Design review: nanobody variants against ribonuclease HII

Target, ribonuclease HII from the DPANN group: METLILGIDDAGRGPIIGPMVLAGVLCTEKQEQDLKLEGVKDSKMLLPSTREKLAKLVKKTVKDYYIHTATPEEIDLSVGTKFNLNKLEALKMAEAINEILKKTDLKKNKVKIYIDCPSNNISEWKRELKKHIEKEIVNSENVEIIAEHKADVNHPSVSAASILAKTTRDNEIECIKKRIGRDFGSGYPSDPITMEFLKECSTQYEHDGIFRKSWMTWKNHNGEKRQKKLGEF

Starting nanobody (VHH), numbered sequentially along the chain: EVQLVESGGGLVQPGGSLTLSCAASGFTFSIYYFAWYRQAPGKKRELVAGTNLGGSTRYMDSVKGRFTISRDNAKNSVYLQMNSLRAEDTAVYYCAAGSEEEPQELYWGQGTLVTVSS

A model of the two together, with the target as the first chain:
Amino acid sequence: METLILGIDDAGRGPIIGPMVLAGVLCTEKQEQDLKLEGVKDSKMLLPSTREKLAKLVKKTVKDYYIHTATPEEIDLSVGTKFNLNKLEALKMAEAINEILKKTDLKKNKVKIYIDCPSNNISEWKRELKKHIEKEIVNSENVEIIAEHKADVNHPSVSAASILAKTTRDNEIECIKKRIGRDFGSGYPSDPITMEFLKECSTQYEHDGIFRKSWMTWKNHNGEKRQKKLGEF
Amino acid sequence: EVQLVESGGGLVQPGGSLTLSCAASGFTFSIYYFAWYRQAPGKKRELVAGTNLGGSTRYMDSVKGRFTISRDNAKNSVYLQMNSLRAEDTAVYYCAAGSEEEPQELYWGQGTLVTVSS
Repeated sequence: METLILGIDDAGRGPIIGPMVLAGVLCTEKQEQDLKLEGVKDSKMLLPSTREKLAKLVKKTVKDYYIHTATPEEIDLSVGTKFNLNKLEALKMAEAINEILKKTDLKKNKVKIYIDCPSNNISEWKRELKKHIEKEIVNSENVEIIAEHKADVNHPSVSAASILAKTTRDNEIECIKKRIGRDFGSGYPSDPITMEFLKECSTQYEHDGIFRKSWMTWKNHNGEKRQKKLGEF
Repeated sequence: EVQLVESGGGLVQPGGSLTLSCAASGFTFSIYYFAWYRQAPGKKRELVAGTNLGGSTRYMDSVKGRFTISRDNAKNSVYLQMNSLRAEDTAVYYCAAGSEEEPQELYWGQGTLVTVSS
């Protein structure tokens, strides 16, 4: 019986501009070790060009992968109902698990699923995740789900998922820049280039579907442009 | 804990040049965005120049072609090269840093004074 490792991670949870991307990467133990030797571990420290090269390597090396996107509009609808961002992530990550593992023979393979958990309450979030996983998968004695903080540090398959999610999001951000003809930086509120763009141009592009209007940064823009609690002079 | 320390400010004549430096510590420098802001007496703090991880830069219109922001990941330092200085460039200049990991946080240095005067 072979042990497979499924790493799950996201990119673009925090920005005010652009999509959130979820990815799953399925590896054998050998493939996970090969990814580690190629430098996939520690993905958060990679330069953008190195990340793009490693994304191509991941897609060519691993047993399977799945990439799933949540648009700004989809995020706003989820946050605007009783569904929050953590629950939307749980749903999207479960969809990645379902799509990958429906093709996996769970009678011949054990699967360890490592997930970078977005919530401080790991057990509650894991319970939400399991609600969206197909019963044949979640009830299998050969499937183990391990949700942890900073899972990408410890597991090359999670770091690989992070790379795929981040490169996919970054490509979408570049597409948006080309479409609107403006360089707004990273799309994160912590990016001064993004905040200056929001100050100058948010009304002009308000209906382009690029902004997460449920974010406090967007709401504060109508009256205030920065979060008060940051240690400003 | 993040620390940003500016240096290189001083008195300079119109048309002169000055290089500001910002030494960063307490975090992984390579994953942070950086910017220079300035605040003249009686005015709001304003973005002068910014740079991020993807090589994007932005300059306020009045400094384009005169100022250049750069970063040196090996030295954990950010620079603002200021050329063709004008009296209206007189301000306290602040280094600022932010990251994707803390999407609501922007960290600030103490500032360095630049005075452009005859």

All structures and effects on binding described here are computed predictions, and none is a laboratory measurement.

1. Ser99 to Leu, in the binder's CDR3, is predicted to weaken binding greatly relative to the starting design. Ser99 is linked to target Ser190 by a backbone hydrogen bond, whereas the leucine variant cannot be placed reliably on the target. Leucine has the same backbone groups, so its bulk may be keeping the loop from settling into position. The starting design remains the current lead.

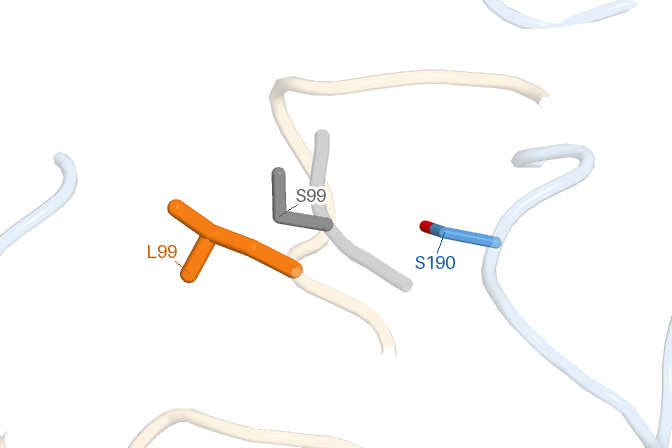
Binder Ser99 to Leu beside target Ser190, with the old side chain in gray, the new one in orange and the target in blue. Dashes in these pictures mark polar contacts in a single prediction; the text goes by what most predictions agree on, which may be fewer bonds.

2. With Ser30 to Arg, in CDR1, predicted affinity is higher. The serine has no consistent partner, but arginine forms a hydrogen bond to the backbone of target Met45 and lies against target Leu47. Its long side chain, tipped with hydrogen bond donors, probably spans a gap that serine cannot. This variant becomes the current lead.

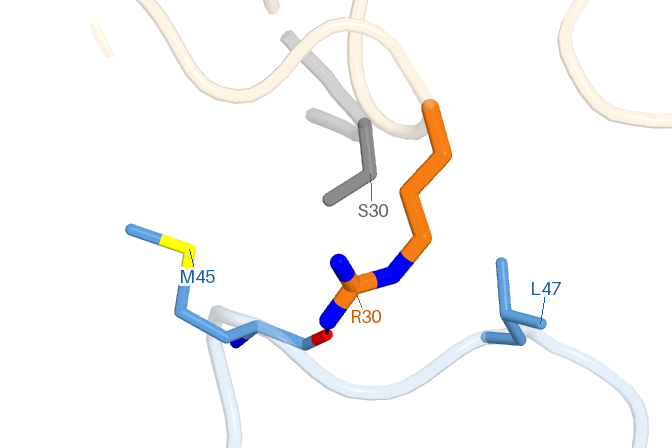
Binder Ser30 to Arg, with target Met45 and Leu47.

3. Gly50 to Trp, in CDR2, scores far below the current lead. Gly50 only grazes target Ile193, and with tryptophan there the prediction finds no dependable binding mode. A position that reaches the target without any side chain probably has little room for an indole ring.

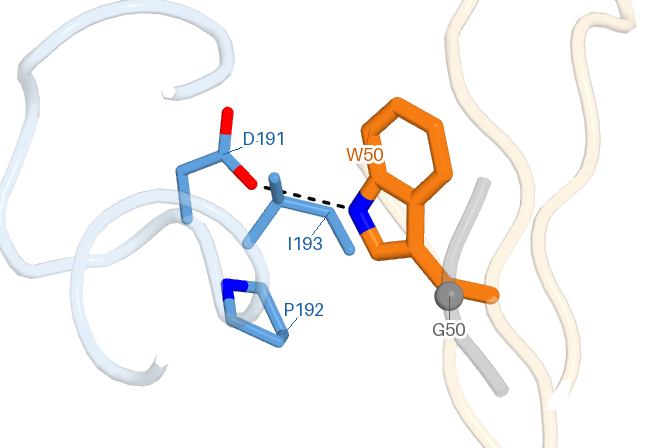
Binder Gly50 to Trp, with target Asp191, Pro192 and Ile193.

4. Tyr33 to Lys, in CDR1, is expected to reduce affinity sharply. The tyrosine rests against target Ser186, Ser190 and Asp191 and makes a hydrogen bond to Ser186. The lysine variant yields no trustworthy complex, which suggests that a flexible, charged chain cannot stand in for the flat ring and its hydroxyl on this target loop.

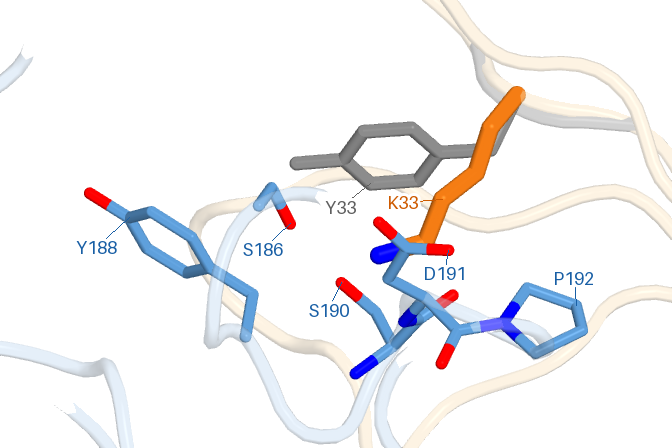
Binder Tyr33 to Lys, overlaid on the earlier design's pose, with target Ser186, Tyr188, Ser190, Asp191 and Pro192.

5. Arg58 to Tyr, in CDR2, is predicted to be roughly neutral. Arginine lies against target Ile193 and forms a salt bridge with target Glu200. Tyrosine keeps the Ile193 contact, leans on target Glu196 and hydrogen bonds to both glutamates, while binder Ser56 gains a hydrogen bond to target Asp183. The new interactions appear to offset the lost charge pair without improving on it. The current lead keeps Arg58.

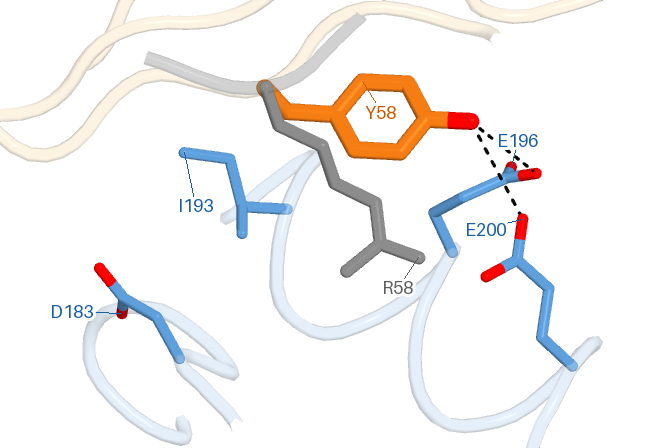
Binder Arg58 to Tyr, with target Asp183, Ile193, Glu196 and Glu200.

6. For Asn52 to Trp, in CDR2, predicted affinity is much lower. Asn52 makes no lasting contact with the target, yet the mutation leaves the nanobody's placement uncertain. The likely cause is crowding by the large ring, since a residue without contacts does not necessarily have free space around it.

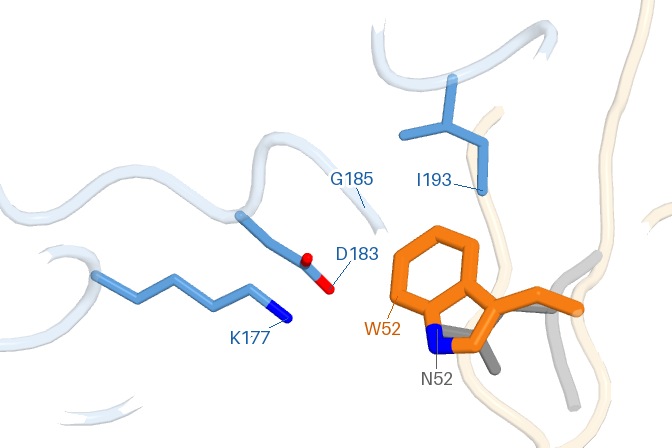
Binder Asn52 to Trp, overlaid on the earlier design's pose, with target Lys177, Asp183, Gly185 and Ile193.

7. Glu100 to Met, in CDR3, is predicted to be strongly deleterious. In the current lead Glu100 sits against target Tyr188, and the methionine variant has no well-defined bound position. Methionine could in principle offer similar packing, so the missing carboxylate may be the cause. The salt bridge between Glu100 and target Lys166 in the starting design supports this reading, although it is not seen in the current lead.

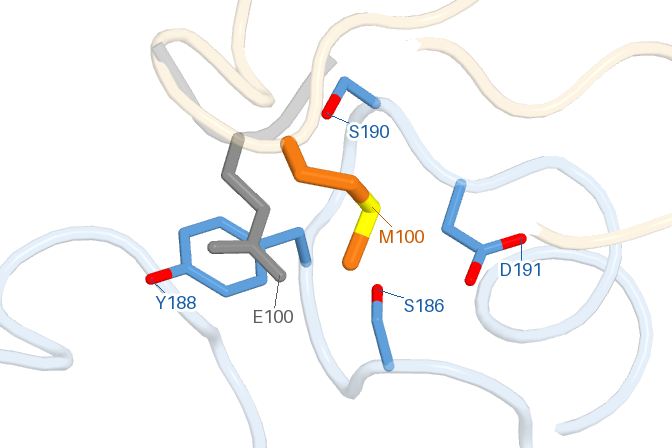
Binder Glu100 to Met, overlaid on the earlier design's pose, with target Ser186, Tyr188, Ser190 and Asp191.

8. Glu102 to Tyr, in CDR3, scores below the current lead. Either residue only brushes target Ser190, and the variant even gains a hydrogen bond between binder Ser56 and target Asp183. The contacts do not explain the decline, and Glu102 is retained.

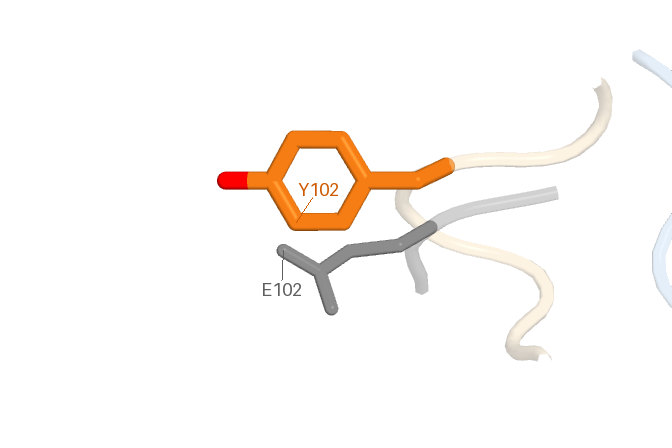
Binder Glu102 to Tyr, with no target residue near enough to be drawn.

9. Pro103 to Gln, also in CDR3, is predicted to weaken binding severely. The proline nestles against target Gly14 and Tyr188, and its backbone hydrogen bonds to the backbone of target Ser190. With glutamine, no convincing complex emerges. Proline's ring probably supplies both a compact packing surface and the rigidity that keeps the backbone aligned for that bond.

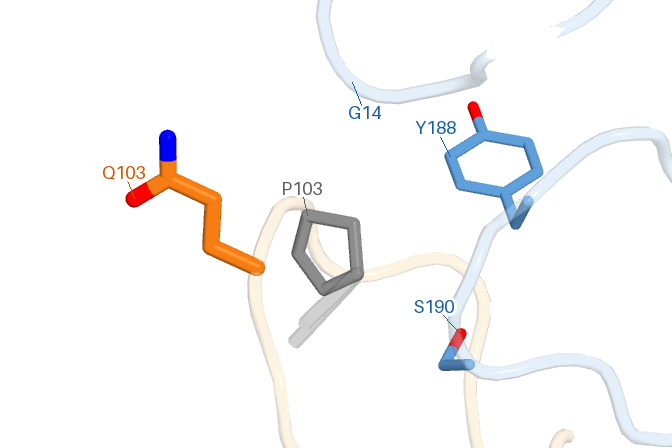
Binder Pro103 to Gln, overlaid on the earlier design's pose, with target Gly14, Tyr188 and Ser190.

10. Asn52 to Gly, in CDR2, is expected to enhance affinity. Asparagine has no stable target contact, and glycine makes only a glancing one with target Ile193, which seems too little to account for the gain. Removing the side chain may relieve crowding or let the loop bend more favorably, and either would fit the poor result with tryptophan in trial 6. The current lead now carries Arg30 and Gly52.

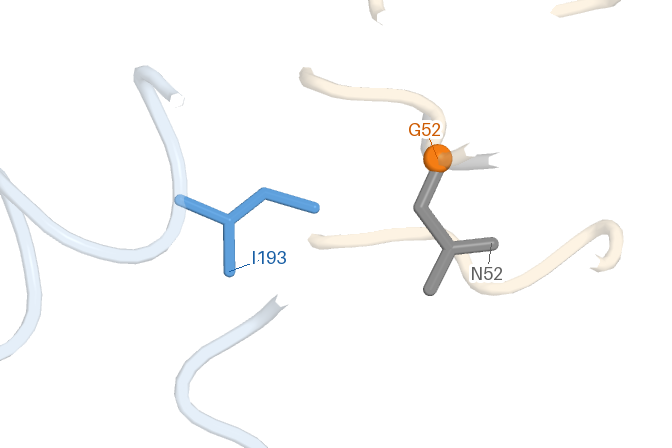
Binder Asn52 to Gly, with target Ile193.

11. After Ala35 to Ile, in CDR1, predicted affinity is far lower. The alanine methyl group meets target Pro192, while the isoleucine variant cannot be positioned with any certainty. Both side chains are nonpolar, so the likely problem is size: a larger, branched group may occupy space that Pro192 needs.

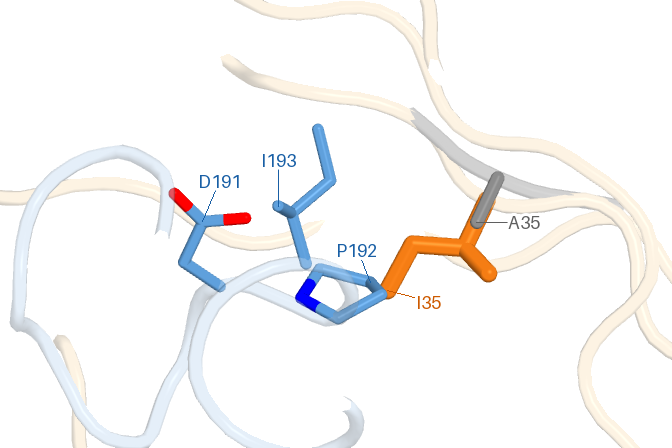
Binder Ala35 to Ile, with target Asp191, Pro192 and Ile193.

12. Ser99 to Asn, in CDR3, scores far below the current lead. Where serine has its backbone hydrogen bond with target Ser190, asparagine gives no reliable bound structure. Polar asparagine and nonpolar leucine both fare badly here, which points to a limit on size more than a need for polarity alone.

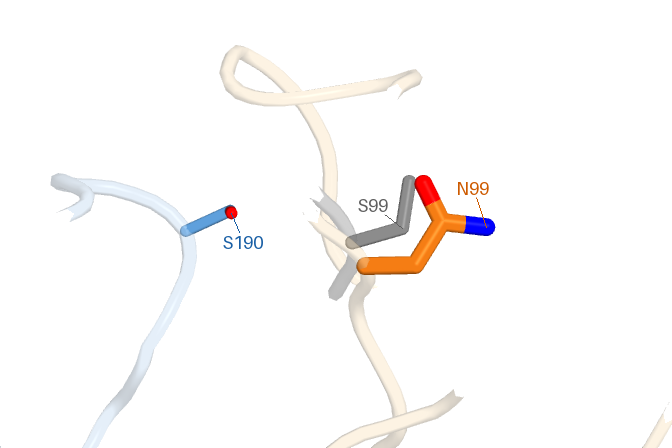
Binder Ser99 to Asn, with target Ser190.

13. Tyr33 to Ala, in CDR1, is predicted to be highly deleterious. In the current lead the ring covers target Ser186, Ser190 and Asp191, and the tyrosine's hydrogen bond now goes to Ser190. Alanine lacks both ring and hydroxyl, and the binding mode becomes doubtful. Together with the lysine trial, this suggests that the interface depends on tyrosine's shape and chemistry, though neither trial separates the ring's role from the hydroxyl's.

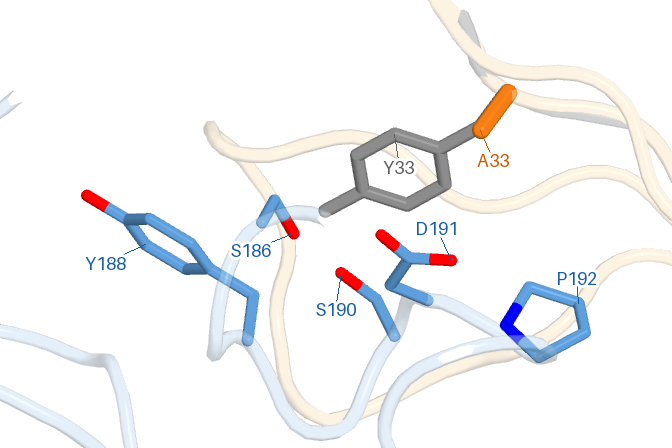
Binder Tyr33 to Ala, overlaid on the earlier design's pose, with target Ser186, Tyr188, Ser190, Asp191 and Pro192.

14. Gly50 to Ile, in CDR2, is expected to reduce affinity greatly. Glycine lightly touches target Ile193, and the variant finds no credible fit on the target. Pairing isoleucine with isoleucine is chemically reasonable, but as with tryptophan, there seems to be no space for the added side chain.

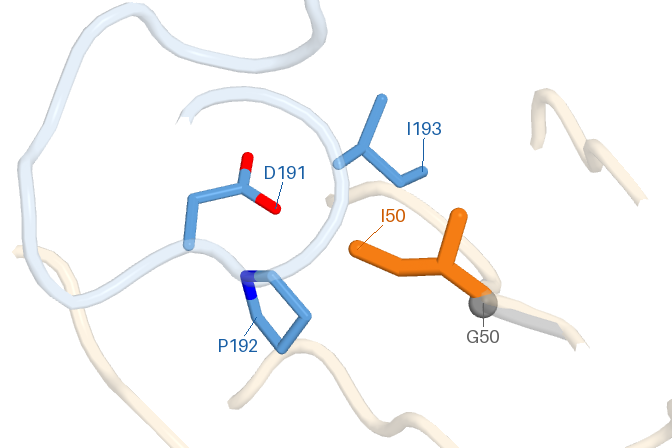
Binder Gly50 to Ile, overlaid on the earlier design's pose, with target Asp191, Pro192 and Ile193.

15. Glu105 to Lys, in CDR3, is predicted to strengthen binding. Both residues make only marginal contact with target Ser190, but neighboring binder Gln104 gains a hydrogen bond to target Thr217. The benefit may therefore be indirect, with the charge reversal shifting this acidic loop or changing its longer-range electrostatics. The mutation is kept.

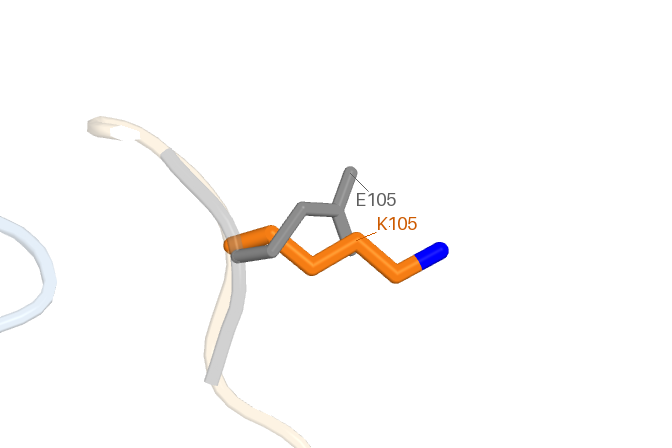
Binder Glu105 to Lys, with no target residue near enough to be drawn.

The best design overall combines Ser30 to Arg, Asn52 to Gly and Glu105 to Lys. It scores far above the starting design, and its interface is predicted with confidence.

Final sequence: EVQLVESGGGLVQPGGSLTLSCAASGFTFRIYYFAWYRQAPGKKRELVAGTGLGGSTRYMDSVKGRFTISRDNAKNSVYLQMNSLRAEDTAVYYCAAGSEEEPQKLYWGQGTLVTVSS

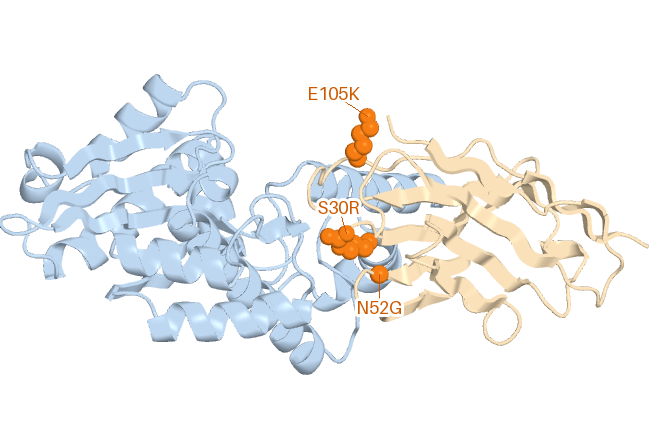
The whole final complex, with the target in pale blue, the binder in pale orange and the side chains that differ from the start as orange spheres.

The predictions favor a binder that fits closely around the target segment from Ser186 to Ile193. Binder Tyr33 supplies an aromatic ring and a hydrogen bond there, while a small Ser99 and a rigid Pro103 hold target Ser190 through backbone hydrogen bonds. Binder Ala35 meets target Pro192 and is best kept small, with the untested binder Tyr37 and Leu106 touching the same proline. Glutamate is favored at binder position 100, beside target Tyr188 and Lys166.

Around this center, the predictions favor arginine at binder position 30, reaching the backbone of target Met45, along with glycine at 50 and 52 and lysine at 105. Binder position 58 accepts either arginine or tyrosine, each able to contact target Ile193 and make a polar interaction with target Glu200. The changes they disfavor are added bulk at binder positions 35, 50, 52 and 99, loss of Tyr33, Glu100 or Pro103, and, less severely, tyrosine at 102.